The starting design was a nanobody directed at an Actinoplanes protein annotated as "TLP18.3, Psb32 and MOLO-1 founding protein of phosphatase", possibly a single domain of it.

Target sequence: MTVGDVTPLEQPVDSPFSTRQLLRLDEALRVADRVTGLNFSIYLGPLEDPSRESAEKLHAQTRDPRRAVLIAVSPEQRKLEIITGSDARKRISDRDAKLAGLSMAASFGGGDLAGGLMIGIDQLASHAGRA

Starting nanobody: QVQLVESGGGLVQPGGSLRLSCAASGFISYDDLMSWVRQAPGEGFEWVSSIYRSIIFGDGDSAKGRFTTSRDDAKNTLYLQMSNLQPEDTGVYYCATFELTEDGPTIRSWGQGTQVTVSS

Folding the sequences together gives this model.
Amino acid sequence: MTVGDVTPLEQPVDSPFSTRQLLRLDEALRVADRVTGLNFSIYLGPLEDPSRESAEKLHAQTRDPRRAVLIAVSPEQRKLEIITGSDARKRISDRDAKLAGLSMAASFGGGDLAGGLMIGIDQLASHAGRA
Amino acid sequence: QVQLVESGGGLVQPGGSLRLSCAASGFISYDDLMSWVRQAPGEGFEWVSSIYRSIIFGDGDSAKGRFTTSRDDAKNTLYLQMSNLQPEDTGVYYCATFELTEDGPTIRSWGQGTQVTVSS
């Protein structure tokens, strides 16, 4: 295969987001990182059952898991997991994560995936507070 | 331009794991969307996984959450972690970078691929 022989792919990623939404999500993640000193990330895709364990494996693969906050979403499976590392959970309690998750799930159910994620990031960062 | 070289492929038994690497020569733009794509013999290309900064897009239809990508900016390297491999995962795996524009992603570079074979 060469560059000249490659048929352009219409969708180089199976994403429900427009470019503008991706940029807004990235901005929200970077602001959260800067304010809190934690590492926020999103996984969008299928999760193995049980979804909590699947999300924990994904979280373990992040660069610095102790400070990582992973929001793992599978819209097709209607699954949402929020995984906090050992240092992150000192700042974001399990109760705080559950409340943010309920808020995000409500938005996802209304068809607003990007908006729900931005709300969830802001709520989690607010609970964590300033670094 | 960025040149990409995939590695880490090979022969593995069903249920096994592999970690593919994609080493970039030169700087991978922080703004690039990076993807893993695979092609089985005689088939079209299938998207496997992508990453844009700290947003990870998991695997497509056939991998069902078994594959994920990550990046190590210090090493200028993209990874694909593959678990519980099955014969259907056999194929050539490519990494690719895309410039993210207002009109969508635009191909910037493809690697030459690394062969993954899952067989007893």
């Amino acid at each position: 295969m060469t560059v000249g022989d490659v048929t352009p792919l219409e969708q180089p990623v199976d994403s429900p987001f427009s470019t503008r939404q991706l940029l807004r999500l990235d901005e929200a993640l970077r602001v959260a990182d800067r304010v809190t000193g934690l590492n926020f990330s999103i996984y969008l895709g299928p999760l193995e059952d049980p979804s909590r364990e699947s999300a924990e494996k994904l979280h373990a693969q992040t660069r610095d898991p102790r400070r990582a906050v992973l929001i793992a979403v599978s819209p097709e499976q209607r699954k949402l997991e929020i995984i906090t590392g050992s240092d992150a959970r000192k700042r974001i309690s399990d109760r705080d994560a559950k409340l943010a998750g309920l808020s995000m799930a409500a938005s996802f159910g209304g068809g607003d995936l990007a908006g729900g994620l931005m709300i969830g990031i802001d709520q989690l960062a607010s609970h964590a507070g300033r670094a | 331009q960025v040149q990409l070289v995939e590695s880490g492929g090979g022969l593995v038994q069903p249920g096994g794991s592999l970690r593919l690497s994609c080493a970039a020569s030169g700087f991978i733009s922080y703004d690039d969307l990076m993807s893993w794509v695979r092609q089985a013999p005689g088939e079209g290309f299938e998207w496997v996984s992508s990453i844009y900064r700290s947003i990870i897009f998991g695997d497509g239809d056939s991998a069902k959450g078994r594959f994920t990508t990550s990046r190590d900016d210090a090493k200028n390297t993209l990874y694909l972690q593959m678990s519980n491999l099955q014969p259907e995962d056999t194929g050539v795996y490519y990494c690719a970078t895309f410039e993210l524009t207002e009109d969508g992603p635009t191909i910037r570079s493809w690697g030459q691929g690394t062969q993954v074979t899952v067989s007893s």

Residues are numbered sequentially along each chain, not by an antibody scheme. No binding was measured; every structure and outcome here is a computed prediction.

The nanobody's CDR2 lay along a target strand, making backbone hydrogen bonds to Ile42 and Leu44, and reached the helix carrying Leu22 and Asp26. CDR3 met that helix at Thr19 and Leu22, while framework tryptophans rested on the target's N-terminal stretch. Each candidate was built on, and compared with, the best design so far, called the template.

The first candidate put glutamate in place of Ser50, valine in place of Ile55 and methionine in place of Phe57, which made predicted binding much weaker. No reliable pose emerged. The original residues had all touched hydrophobic target side chains, so added charge or lost bulk could have been responsible.

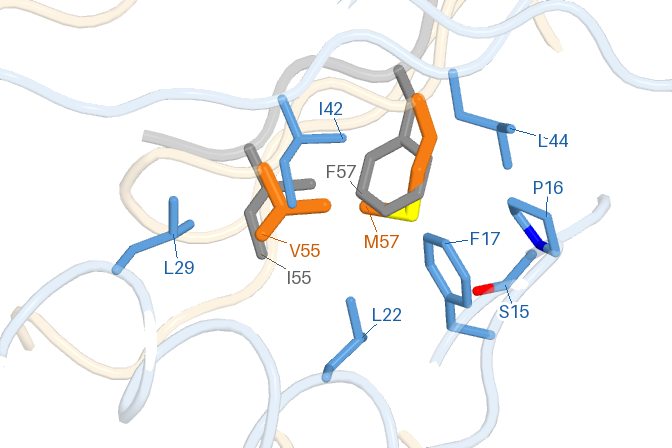
Met57 and Val55 with target residues including Phe17, Leu22 and Ile42; close-ups show old side chains gray, new ones orange and the target blue. Only one of the repeated predictions is pictured each time, with dashes for its possible hydrogen bonds; the description keeps to bonds found in a majority of the models.

For isoleucine in place of Phe57 alone, the computed verdict was unfavorable. The ring had reached target Val13, Ser15, Phe17, Leu22 and Leu44, whereas isoleucine only grazed Ser15, Leu22 and Leu44. It probably underfilled the space in this template.

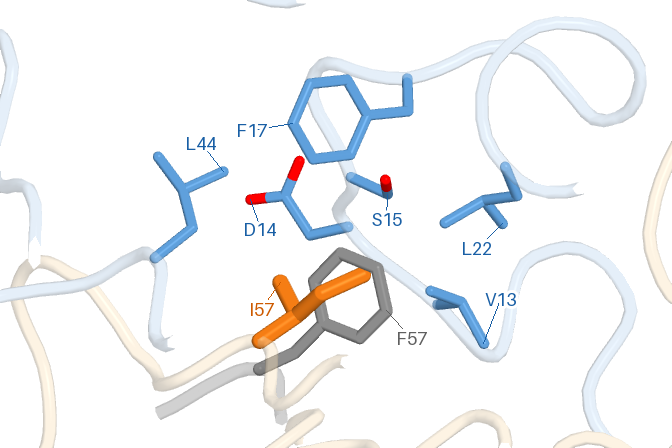
Isoleucine in place of Phe57, with target Val13, Phe17, Leu22 and Leu44.

With tyrosine in place of Phe98, predicted affinity stayed about the same. Either ring rested on target Pro12, and the added hydroxyl found no hydrogen-bond partner on the target.

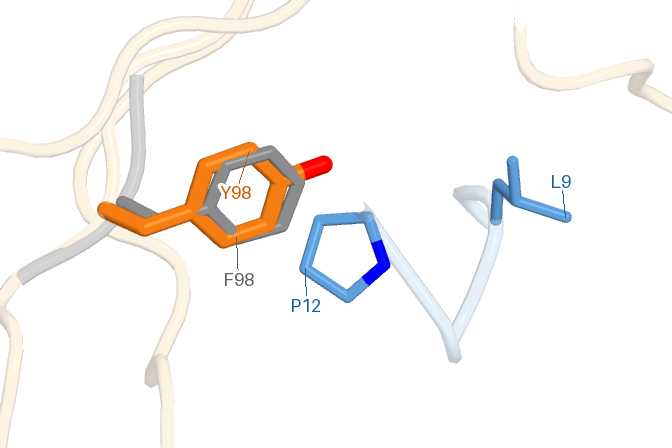
Tyrosine in place of Phe98, with target Leu9 and Pro12.

Lysine in place of Ser54 made predicted binding stronger. It kept serine's contacts with the target strand and added a salt bridge to Asp33, a hydrogen bond to Asn39 and packing against Phe40. Its long, positively charged side chain apparently reached partners that serine could not. This became the template.

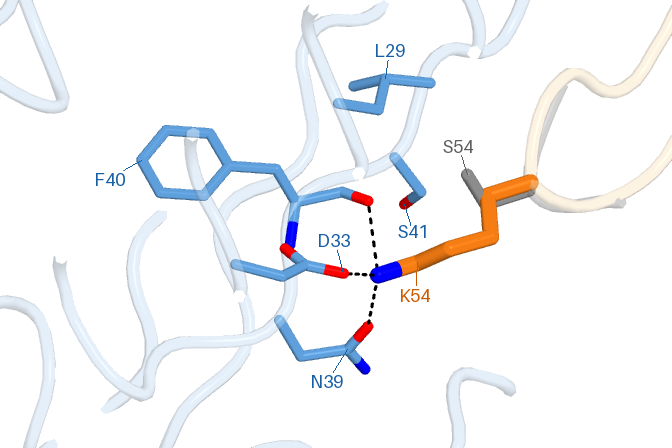
Lysine in place of Ser54, with target Asp33, Asn39, Phe40 and Ser41.

Turning to tryptophan in place of Tyr30, the modelled verdict was neutral. Neither CDR1 ring made lasting contact with the target.

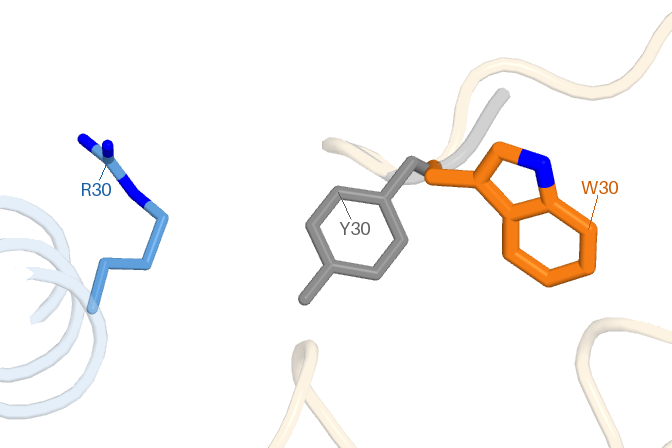
Tryptophan in place of the binder's Tyr30, with target Arg30.

Predicted affinity for alanine in place of Tyr52 fell sharply. Tyrosine had lain against target Leu22 and Asp26, but alanine only brushed Asp26. The pose shifted and contacts with target Pro12, Val13 and Asp14 were lost, suggesting that the ring helped seat the whole nanobody.

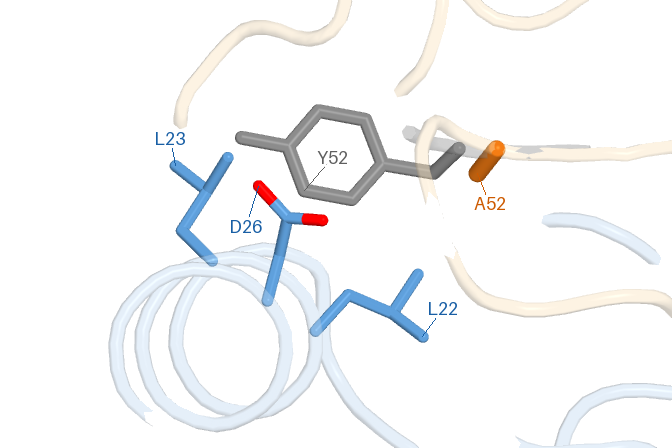
Alanine in place of Tyr52, with target Leu22, Leu23 and Asp26.

Together, methionine in place of Tyr30, tryptophan in place of Leu33 and tyrosine in place of Arg53 weakened predicted binding. Met30 hardly reached the target, and Trp33 met Leu22 where leucine had met Val13. Tyr53 lay along the helix, removing a like-charge clash with target Arg30 but also the salt bridge to Asp26. Hydrogen bonds to target Pro12 disappeared too, and no single mutation could be blamed.

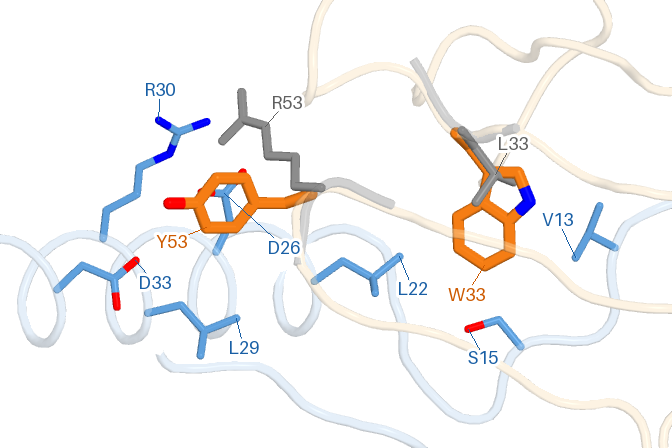
Tyr53 and Trp33 with target Val13, Leu22, Asp26, Leu29 and Arg30.

For threonine in place of Gly58, the computed verdict was favorable. The backbone bond to target Leu44 survived, and the new side chain nestled against Tyr43 and Pro46. This added packing, perhaps with a stiffer strand, seemed to outweigh lost hydrogen bonds to target Pro12. The template now carried Lys54 and Thr58.

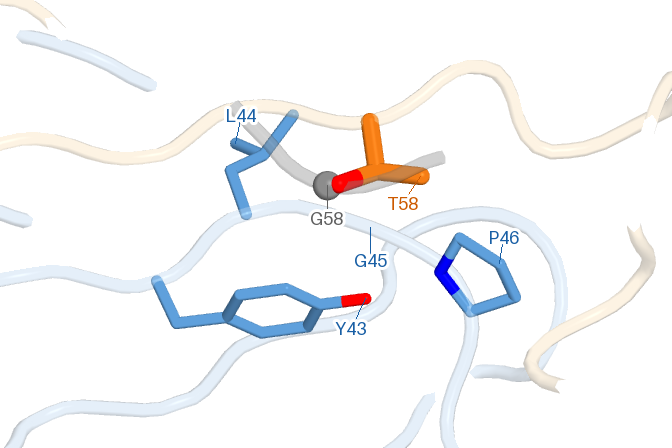
Threonine in place of Gly58, with target Tyr43, Leu44, Gly45 and Pro46.

With arginine in place of Tyr52, predicted affinity dropped steeply. Arginine formed a salt bridge to target Asp26 but gave up the ring's packing on Leu22, Leu23 and Asp26. A charge pair was apparently a poor substitute for covering those leucines.

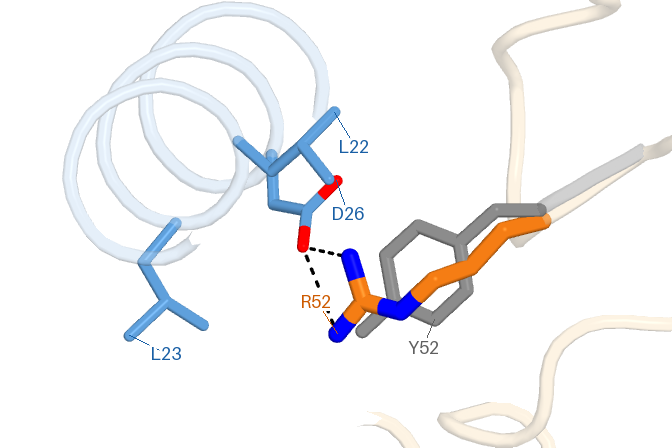
Arginine in place of Tyr52, with target Leu22, Leu23 and Asp26.

Combining arginine in place of Tyr30, isoleucine in place of Phe57 and tyrosine in place of Phe98 strengthened predicted binding. The binder's Arg30 had no steady partner. Ile57 touched target Phe17 and Leu44, where phenylalanine in this template had touched Ser15, Pro16 and Leu44, and the ring at 98 moved from target Val13 to Pro12.

Earlier, Ile57 alone had been unfavorable and Tyr98 neutral, so context probably mattered, though the gain could not be assigned to one mutation. All three joined the template.

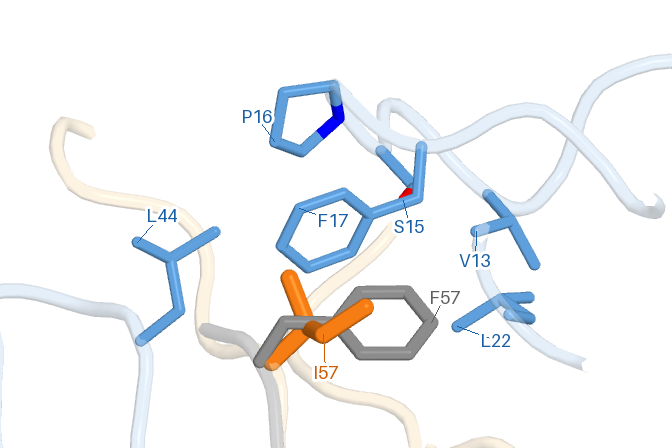
Isoleucine in place of Phe57, with target Ser15, Pro16, Phe17 and Leu44.

Looking at asparagine in place of Lys54, the modelled verdict was strongly unfavorable. Asparagine kept the hydrogen bonds to target Asn39, Phe40 and Ile42 but lost the salt bridge to Asp33. Together with the serine comparison, this pointed to the charge pair as lysine's main contribution.

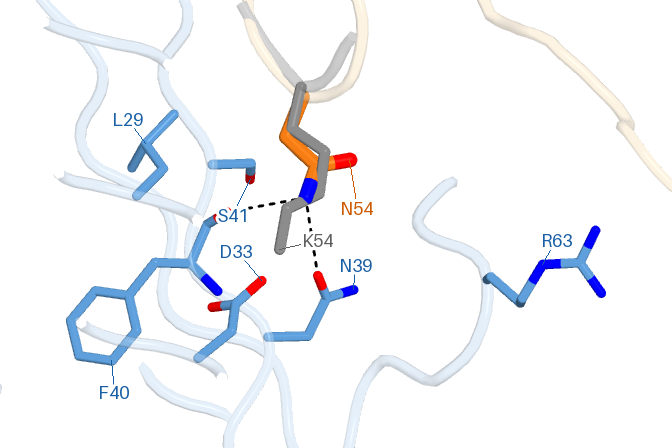
Asparagine in place of Lys54, with target Asp33, Asn39, Phe40 and Ser41.

Predicted affinity for valine in place of Thr58 went far down. Valine has nearly the same shape and made the same contacts with target Tyr43, Leu44 and Pro46, so these did not explain the loss. Threonine's hydroxyl may have mattered, although it showed no hydrogen bond to the target.

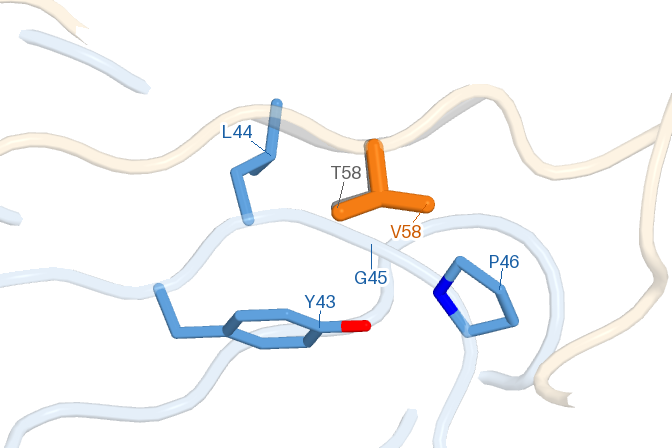
Valine in place of Thr58, with target Tyr43, Leu44, Gly45 and Pro46.

Valine in place of Tyr52 made predicted binding weaker. It lost steady contact with target Leu22, Leu23 and Asp26. Alongside alanine and arginine, this suggested that the site needed a broad ring, which neither a small hydrophobic group nor a long charged one could replace.

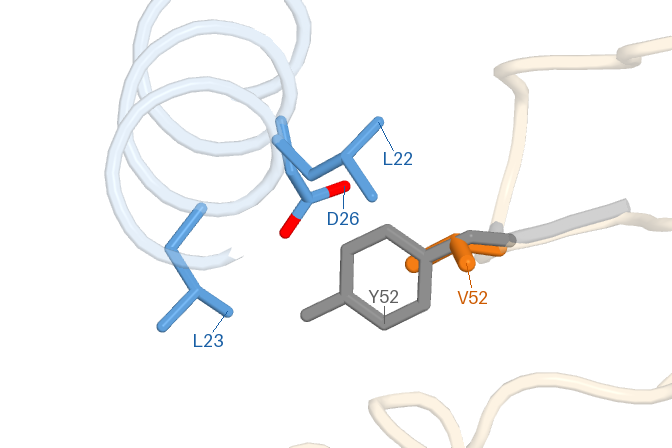
Valine in place of Tyr52, with target Leu22, Leu23 and Asp26.

For alanine in place of Ser35, the computed verdict was neutral, and the template stayed. Serine's early hydrogen bond to target Pro12 had already gone, leaving only a faint touch on Val13, so alanine had little to lose.

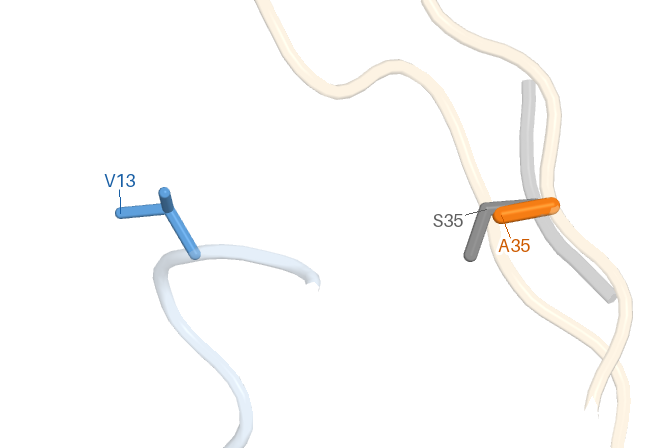
Alanine in place of Ser35, with target Val13.

With valine in place of Ile56, serine in place of Thr101 and leucine in place of Ile107, predicted affinity held about level. Val56 preserved the backbone bonds to target Ile42 and Leu44 and the packing on Tyr43. Ser101 kept the backbone bond to target Thr19, while Leu107 gained only glancing contact with Leu9 and Glu10. None was carried forward.

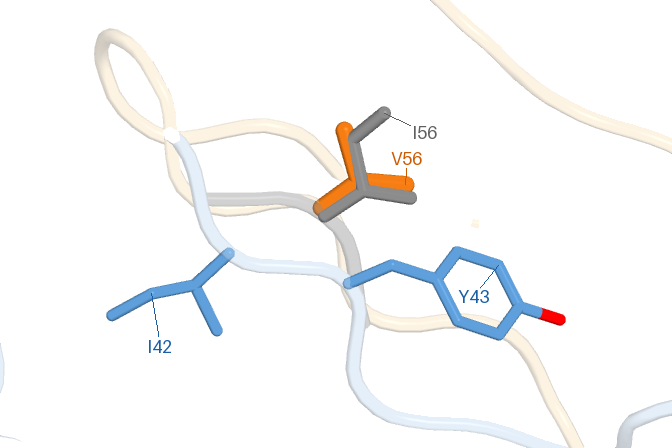
Valine in place of Ile56, with target Ile42 and Tyr43.

Leucine in place of Ile56 made predicted binding much weaker. Its own contacts matched isoleucine's, although the binder's Thr68 lost touch with target Leu58. Isoleucine and valine both branch at the beta carbon, which favors an extended strand; leucine does not, and may have supported the backbone pairing less well.

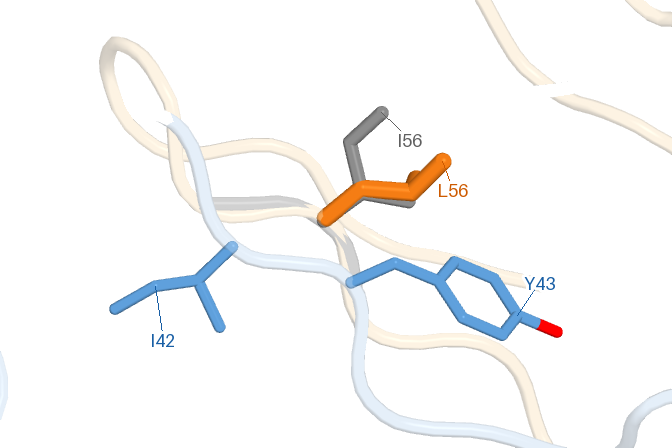
Leucine in place of Ile56, with target Ile42 and Tyr43.

The best design overall carried Arg30, Lys54, Ile57, Thr58 and Tyr98. Its modelled interface was confident, and its predicted binding was far better than the starting design's.

Final nanobody: QVQLVESGGGLVQPGGSLRLSCAASGFISRDDLMSWVRQAPGEGFEWVSSIYRKIIITDGDSAKGRFTTSRDDAKNTLYLQMSNLQPEDTGVYYCATYELTEDGPTIRSWGQGTQVTVSS

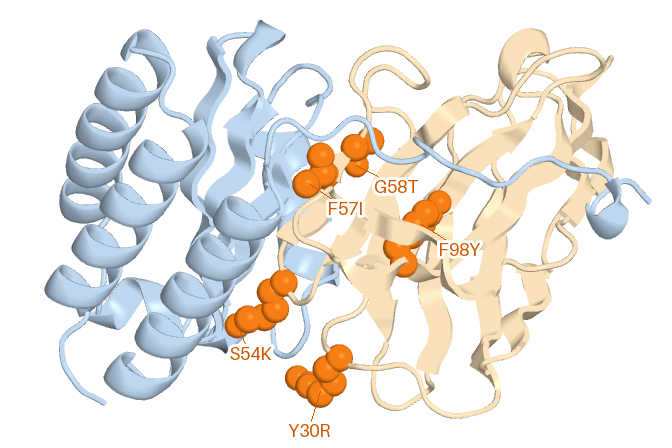
The final complex, with the target pale blue, the binder pale orange and side chains that differ from the start as orange spheres.

For this target, the predictions favor a CDR2 that pairs backbone to backbone with Ile42 and Leu44. On the binder, they favor tyrosine at 52 over the helix, lysine at 54 reaching target Asp33, a beta-branched hydrophobic residue at 56, and threonine at 58 against target Tyr43 and Pro46. Hydrophobic side chains at 55 and 57 cover target Leu22, Leu25, Leu29, Phe17 and Leu44, with the better choice at 57 apparently depending on context. Arg53 pairs with target Asp26, while framework Trp47 and Trp110 and a ring at 98 hold the target's N-terminal stretch.

Binder positions 30 and 35 appear more forgiving. The predictions argue against small or charged replacements at 52, short neutral ones at 54, leucine at 56 and valine at 58, even though those last two look conservative and preserve their own contacts.